The target was a UPF0147 family protein from Archaea, possibly a single domain of it: MDNTHLKEVIEFLGQLKEDPDMSKRFKEKADQIIVMLSEGSILAVEKALLVLEELNASDLSSYHRTQVWDVISMLESSKTT

The starting binder was an antibody Fv, with each chain numbered sequentially: VH: EVQLVESGGGLVQPGGSLRLSCAASGFTFSSNYMSWVRQAPGKGLEWVSLIAVRFGTAYYADSVKGRFTISRDNSKNTLYLQMNSLRAEDTAVYYCARIDPYTNVVGFDVWGQGTLVTVSS VL: DIQMTQSPSSLSASVGDRVTITCQASQDINKWLNWYQQKPGKAPKLLIYDASNLYTGVPSRFSGSGSGTDFTFTISSLQPEDIATYYCQQITVRGATFGQGTKVEIK

Here is the predicted structure of the unmutated complex.
């Protein structure tokens, strides 16, 4: 697990939580993901991706949808290291 | 003016290699998802590859996985497609296209005019 | 991989006719479905995004509807300049899939 990439993902999720236009549901799920990634377990990335896929299936603005894409792609990059 | 211009197409033999370029201007290239889409003569559109904004995470259609490599150089506003082990079925016009998160549109809203790749003995 | 099945593969209609094209996804894609128009020798143009939203500058005779797996594209009154091939497309961060296209011609 690449801790440098995970730290950047956690920081980016923290920034997204501060977006006043993000839904309450998104902010709650982002908190869950931050906790999962902070635990550092080998399953943390896979669990986080499952939560993100749930968000990606929900009704998001086009802008917020691409922000979820950014998180997914950063996590998938960390899996290959 | 937002513009994408492809180059690097040409005639190549099976098993050969080519590198395509897509020069971007008029927008913040580094904040955009970039993609290659191809169209064989007389056929429909086929998505080839997409590169994410952060970390350069790349995704490929199964038909090109392992043979093609998408990359970007944000300092040059240029997208690339390295094509190796070319086959006759790779003969197509290759387009680059973008998704700009800040347009509030998730779709390929800007395309280049394409560059022709012909793979033939 | 998500497959997109577009119907019909071609059609011929008169100026002023209502034209309907359907697109079916192999799995639920929510409303994340786009429609493109392509004229011969030209790059595609985005017409509709998120199933039903008109892209900037697109005439109001074009419309889209649907969610989940079944989507419809409509030209309410076909014009001569609408002769083109139309493609549906799903898109995620991991890639995109186009339908095979529908060629629209004037009788």

The site was mostly helical, centred on the target's stretch from Ser62 to Ser77. It offered aromatic surfaces at Tyr63 and Trp69, a nonpolar patch around Phe12 and Met74, and charges at Glu53, Arg65, Asp70 and Glu76. All three heavy-chain CDR loops reached it, as did all three of the light chain. No structure or outcome here came from a measurement; all were predicted.

With light-chain T92N in place, the binder was predicted to bind more tightly, and this mutant became the running best. In CDR-L3, Thr92 had only grazed the target's Trp69, and Asn92 grazed both Trp69 and Arg65. Heavy-chain Thr57 gained packing against Glu76 and Ser77, while light-chain Trp32 lost a hydrogen bond to the Asn56 backbone. With so little direct contact, the benefit may have been indirect.

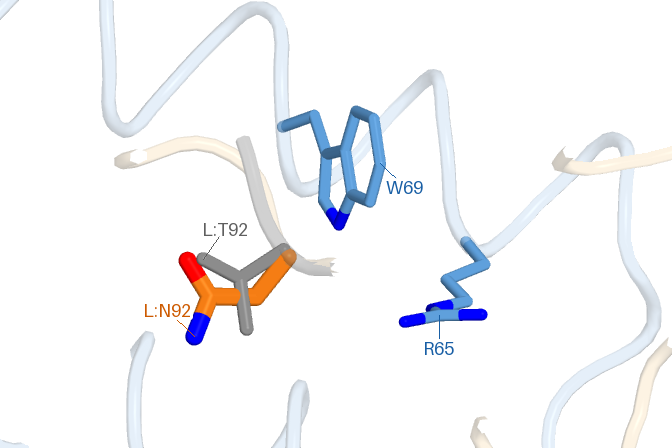
Light-chain T92N is shown with the old side chain in gray, the new one in orange, and the target's Arg65 and Trp69 in blue. Throughout, dashed lines are the polar contacts of just the one model drawn; some don't hold up in repeat predictions, and the text doesn't count them.

For heavy-chain A58T, predicted affinity fell relative to the running best. Neither alanine nor threonine held a steady target contact from this CDR-H2 position. Elsewhere, light-chain Trp32 regained its bond to Asn56 and light-chain Arg94 packed against Glu76, but light-chain Lys31 lost its salt bridge to Asp59. These mixed changes offered no clear explanation.

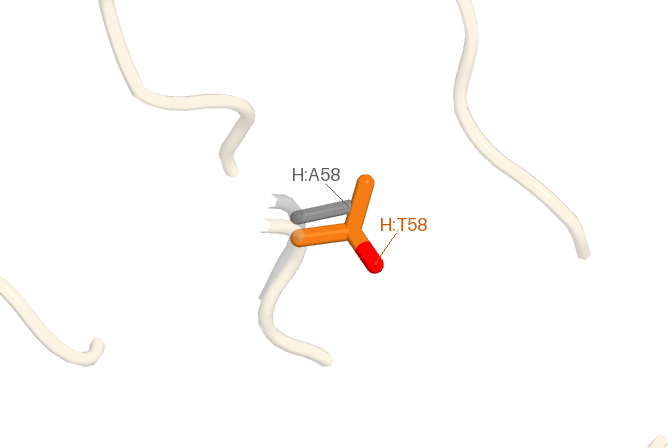
Heavy-chain A58T is shown with no target residue near enough to draw.

According to the prediction, heavy-chain T57I made the binder worse at holding the target. Thr57, in CDR-H2, had hydrogen-bonded to the backbone of the target's Ser73 and lain against Ser73, Glu76 and Ser77. Isoleucine still touched both serines but lost the bond and the Glu76 contact, and several contacts shifted elsewhere. This polar patch probably suited a hydroxyl better than extra hydrocarbon.

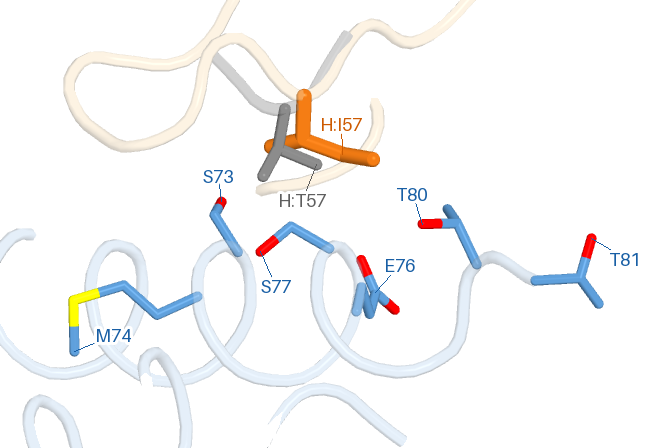
Heavy-chain T57I is shown beside the target's Ser73, Met74, Glu76 and Ser77.

The predicted outcome for heavy-chain V105T was a wash, so valine stayed. Both residues only brushed the target's Ser62 from CDR-H3, and light-chain Arg94 picked up packing against Glu76. Threonine has nearly the same branched shape as valine, which may be why the added polarity mattered little.

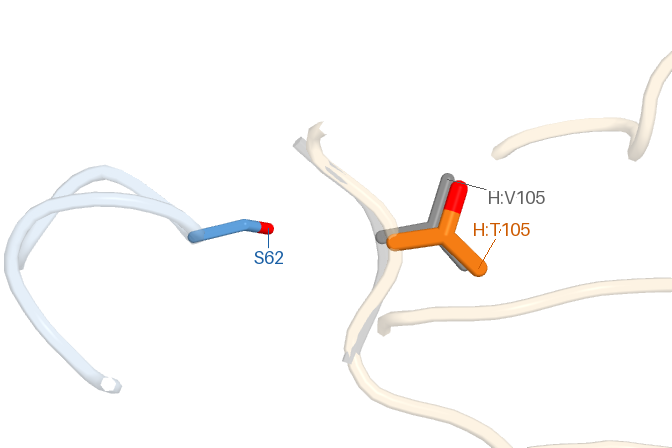
Heavy-chain V105T is shown near the target's Ser62.

Modelling heavy-chain Y33N suggested far poorer binding. Tyr33, in CDR-H1, had rested on the target's Trp69 and hydrogen-bonded to both the side chain and the backbone of Asp70. The mutant gave no reliable model of the complex, so its contacts could not be read. Asparagine was plausibly too short to cover Trp69 and reach Asp70.

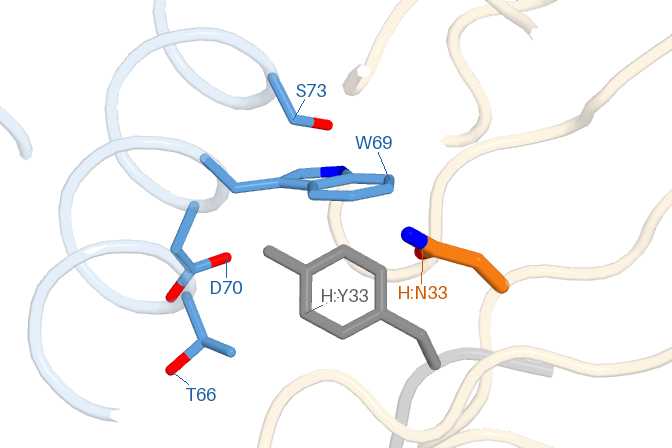
Heavy-chain Y33N is shown with the target's Thr66, Trp69, Asp70 and Ser73.

Once heavy-chain V106I was introduced, the binder was expected to bind more tightly, and the mutation was carried forward. Val106, in CDR-H3, had packed against the target's Ser62, Arg65 and Trp69. Isoleucine kept those contacts and also reached Thr66, so its extra carbon probably filled spare room along the helix. Heavy-chain Asn104 gained a hydrogen bond to the Ser62 backbone and light-chain Arg94 packed against Glu76, although the backbone of light-chain Ile91 lost its bond to Arg65.

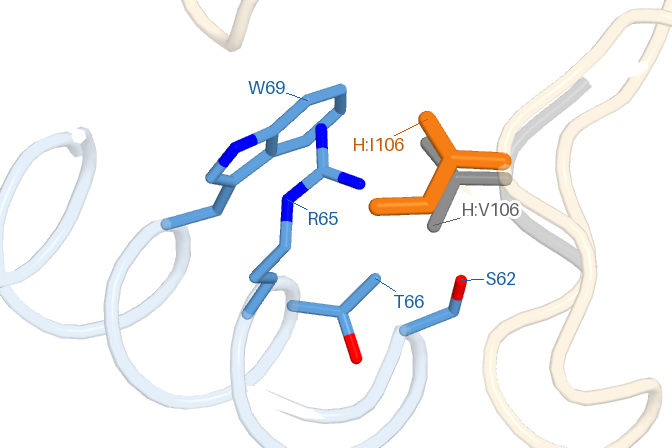
Heavy-chain V106I is shown among the target's Ser62, Arg65, Thr66 and Trp69.

For heavy-chain Y33E, computed affinity fell steeply. As with asparagine, no trustworthy arrangement of the complex emerged to replace the one in which tyrosine engaged the target's Trp69 and Asp70. Charged glutamate cannot donate a hydrogen bond as tyrosine's hydroxyl does, and it would probably have been repelled by Asp70.

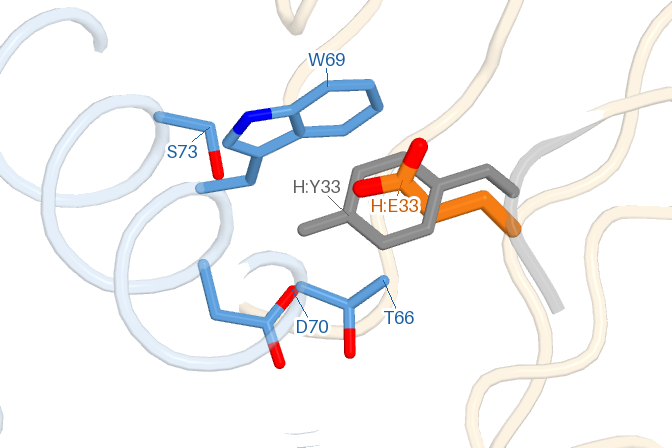
Heavy-chain Y33E is shown with the target's Thr66, Trp69, Asp70 and Ser73.

Heavy-chain V105S left the binder less able to hold the target, according to the prediction. Serine skimmed the target's Ser62 just as valine had, but neighbouring heavy-chain Asn104 lost its hydrogen bonds to the backbones of Ser62 and Tyr63. Threonine had been tolerated here, though before V106I, so the likely requirement was a branched side chain that steadied the loop.

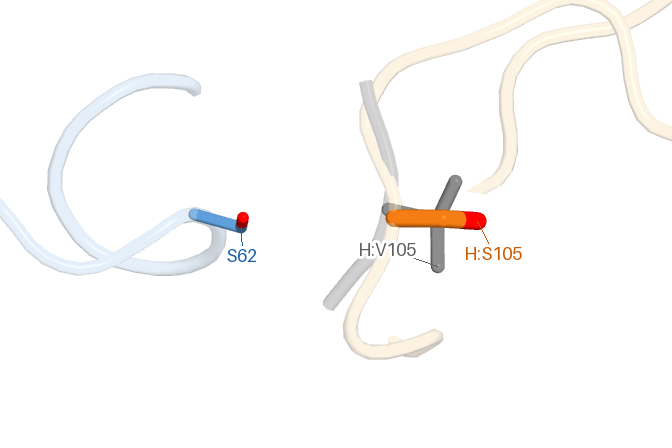
Heavy-chain V105S is shown near the target's Ser62.

Against the running best, heavy-chain R54K was a predicted draw, and arginine was retained. Arg54, in CDR-H2, had lain against the target's Phe12, Asp70 and Met74 and formed a salt bridge with Asp70. Lysine kept the packing without the bridge. That particular bridge therefore seemed dispensable when a long, positively charged side chain remained.

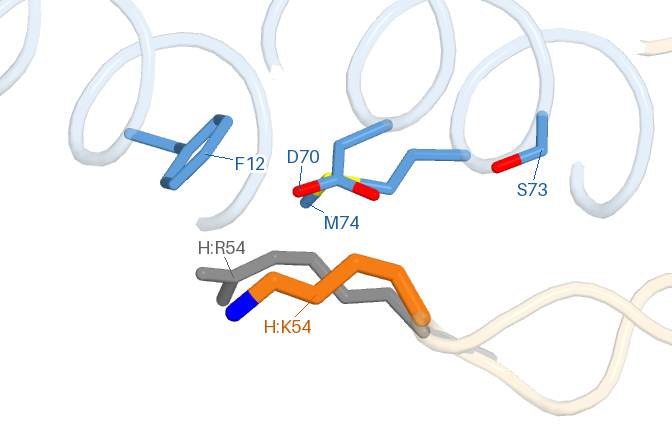
Heavy-chain R54K is shown with the target's Phe12, Asp70, Ser73 and Met74.

The model of heavy-chain Y102F suggested essentially unchanged binding, and the mutation was not kept. Tyrosine and phenylalanine both packed against the target's Tyr63 from CDR-H3. The ring they share apparently did the work, with little help from the hydroxyl.

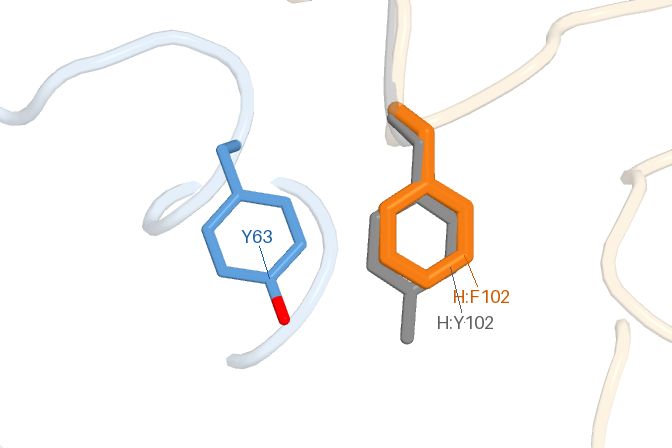
Heavy-chain Y102F is shown beside the target's Tyr63.

With light-chain W32Y, the binder was predicted to bind about as before, so tryptophan remained. Both rings in this CDR-L1 position lay against the target's Arg65, and tyrosine added a hydrogen bond to the Ser58 backbone. Light-chain Ile91 and Asn92 gained bonds to Arg65 and Asn56, respectively. However, light-chain Asp50 lost its salt bridge to Arg65, and heavy-chain Asn104 its bond to the Ser62 backbone. The gains and losses may simply have cancelled.

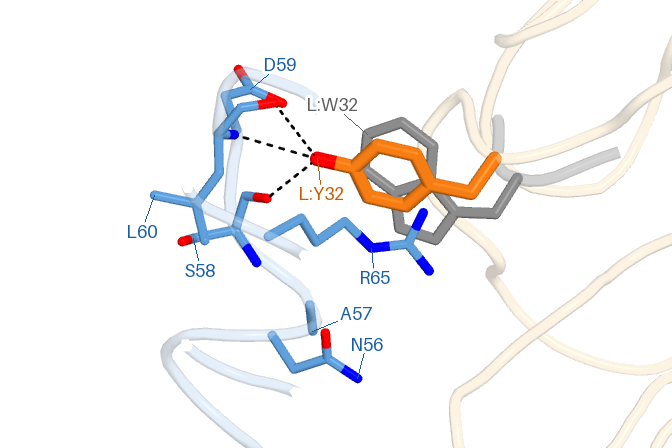
Light-chain W32Y is shown with the target's Arg65 and the stretch from Asn56 to Leu60.

For light-chain N92S, predicted affinity dropped. Asparagine and serine each made only glancing contact with the target's Trp69, and nothing changed elsewhere. Asparagine had now outperformed both threonine and serine, for reasons the contacts did not reveal.

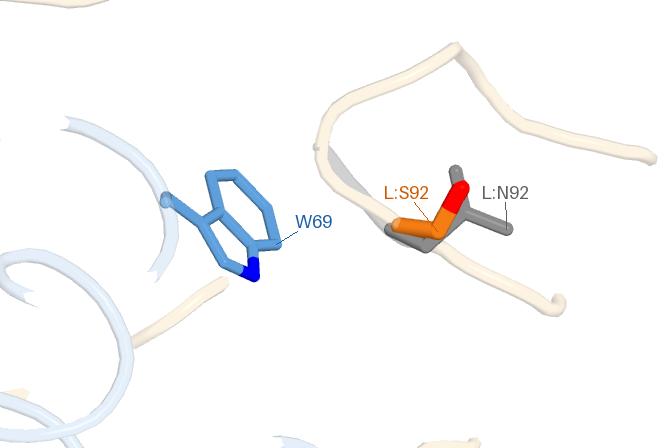
Light-chain N92S is shown near the target's Trp69.

By the prediction, heavy-chain I99T weakened the binder's hold. Ile99, in CDR-H3, had packed against the target's Trp69, whereas the smaller, more polar threonine made no lasting contact. Heavy-chain Asn104 also lost its bonds to the Ser62 and Tyr63 backbones, and light-chain Asp50 its bond to Ser62. Isoleucine's bulk may have supported the surrounding loop as well as touching the tryptophan.

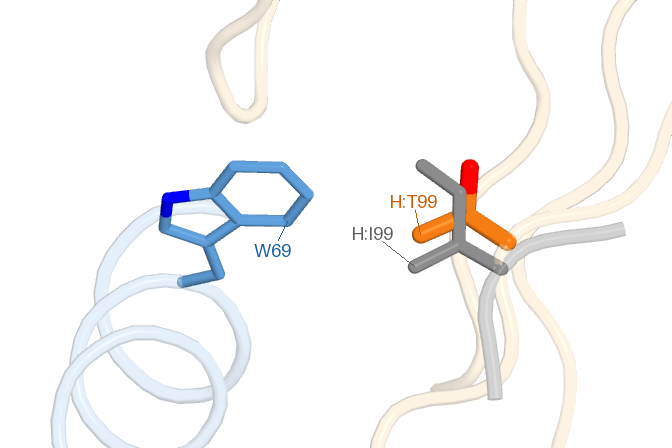
Heavy-chain I99T is shown beside the target's Trp69.

The computed outcome for heavy-chain R54L, compared with the running best, was a loss. Leucine still touched the target's Asp70 and Met74, but it gave up arginine's salt bridge to Asp70 and its contact with Phe12. Light-chain Arg94 also stopped packing against Glu76. Since lysine had managed without the bridge, the likelier causes were leucine's shorter reach, its lack of charge, or both.

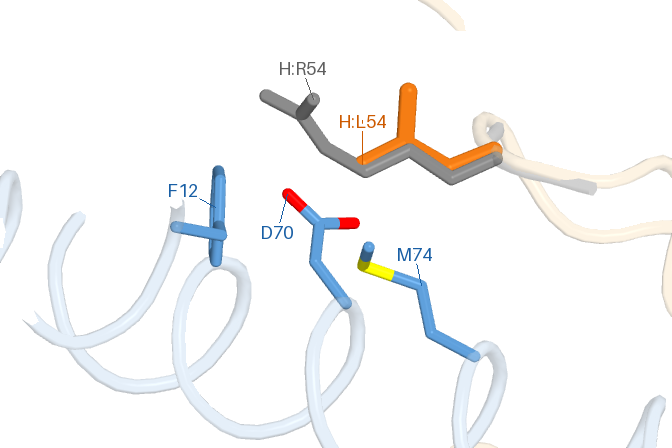
Heavy-chain R54L is shown with the target's Phe12, Asp70 and Met74.

Modelling heavy-chain Y33R pointed to better binding, and this mutant became the running best. Arginine packed against the target's Trp69 as tyrosine had, replaced the hydrogen bonds to Asp70 with a salt bridge, and bonded to Ser73. Around it in the heavy chain, Val53 took over packing against Asp70 from Arg54, Tyr59 traded packing on Glu76 for a bond to Ser73, Pro101 met Tyr63, and Ile99 left Trp69. Tyrosine and arginine both combine reach, a flat surface and a hydrogen-bond donor, a combination that asparagine and glutamate lack. Arginine's positive charge beside Asp70 probably gave it the edge.

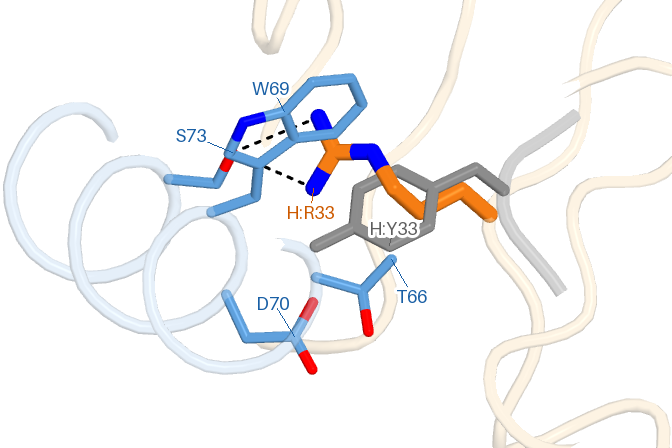
Heavy-chain Y33R is shown with the target's Thr66, Trp69, Asp70 and Ser73.

The best design overall carried light-chain T92N and heavy-chain Y33R/V106I. It had a confidently modelled interface and was predicted to bind far better than the starting Fv: VH: EVQLVESGGGLVQPGGSLRLSCAASGFTFSSNRMSWVRQAPGKGLEWVSLIAVRFGTAYYADSVKGRFTISRDNSKNTLYLQMNSLRAEDTAVYYCARIDPYTNVIGFDVWGQGTLVTVSS VL: DIQMTQSPSSLSASVGDRVTITCQASQDINKWLNWYQQKPGKAPKLLIYDASNLYTGVPSRFSGSGSGTDFTFTISSLQPEDIATYYCQQINVRGATFGQGTKVEIK

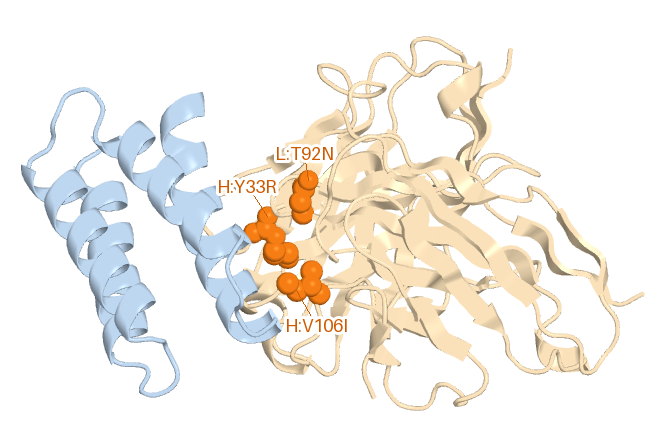
The whole final complex is shown with the target in pale blue, the binder in pale orange, and side chains that differ from the start as orange spheres.

For this target, the predictions favored a binder that covered Trp69 while complementing the charge of Asp70. Arginine at heavy-chain 33 did both, and isoleucine at heavy-chain 106 added nonpolar packing from Ser62 to Trp69. Elsewhere in the heavy chain, they favored a long, positive residue at 54 that reached Phe12 and Met74, threonine at 57 for the Ser73 backbone, and a branched residue at 105. Either aromatic ring tested served at heavy-chain 102 against Tyr63, and likewise at light-chain 32 against Arg65. Asparagine was preferred at light-chain 92.

Other contacts persisted but were never tested by mutation. Heavy-chain Phe55 lay against the target's first helix and Met74, heavy-chain Tyr59 and Asn104 supplied hydrogen bonds, light-chain Val93 touched Trp69, and light-chain Arg94 paired with Glu53 and Glu76.

The predictions argued most strongly against short or acidic side chains at heavy-chain 33. They also disfavored leucine at 54, isoleucine at 57, threonine at 58 or 99 and serine at 105 in the heavy chain, along with serine at light-chain 92. Several of these positions had little or no contact with the target, so even residues at the margin of the interface needed to be chosen with care.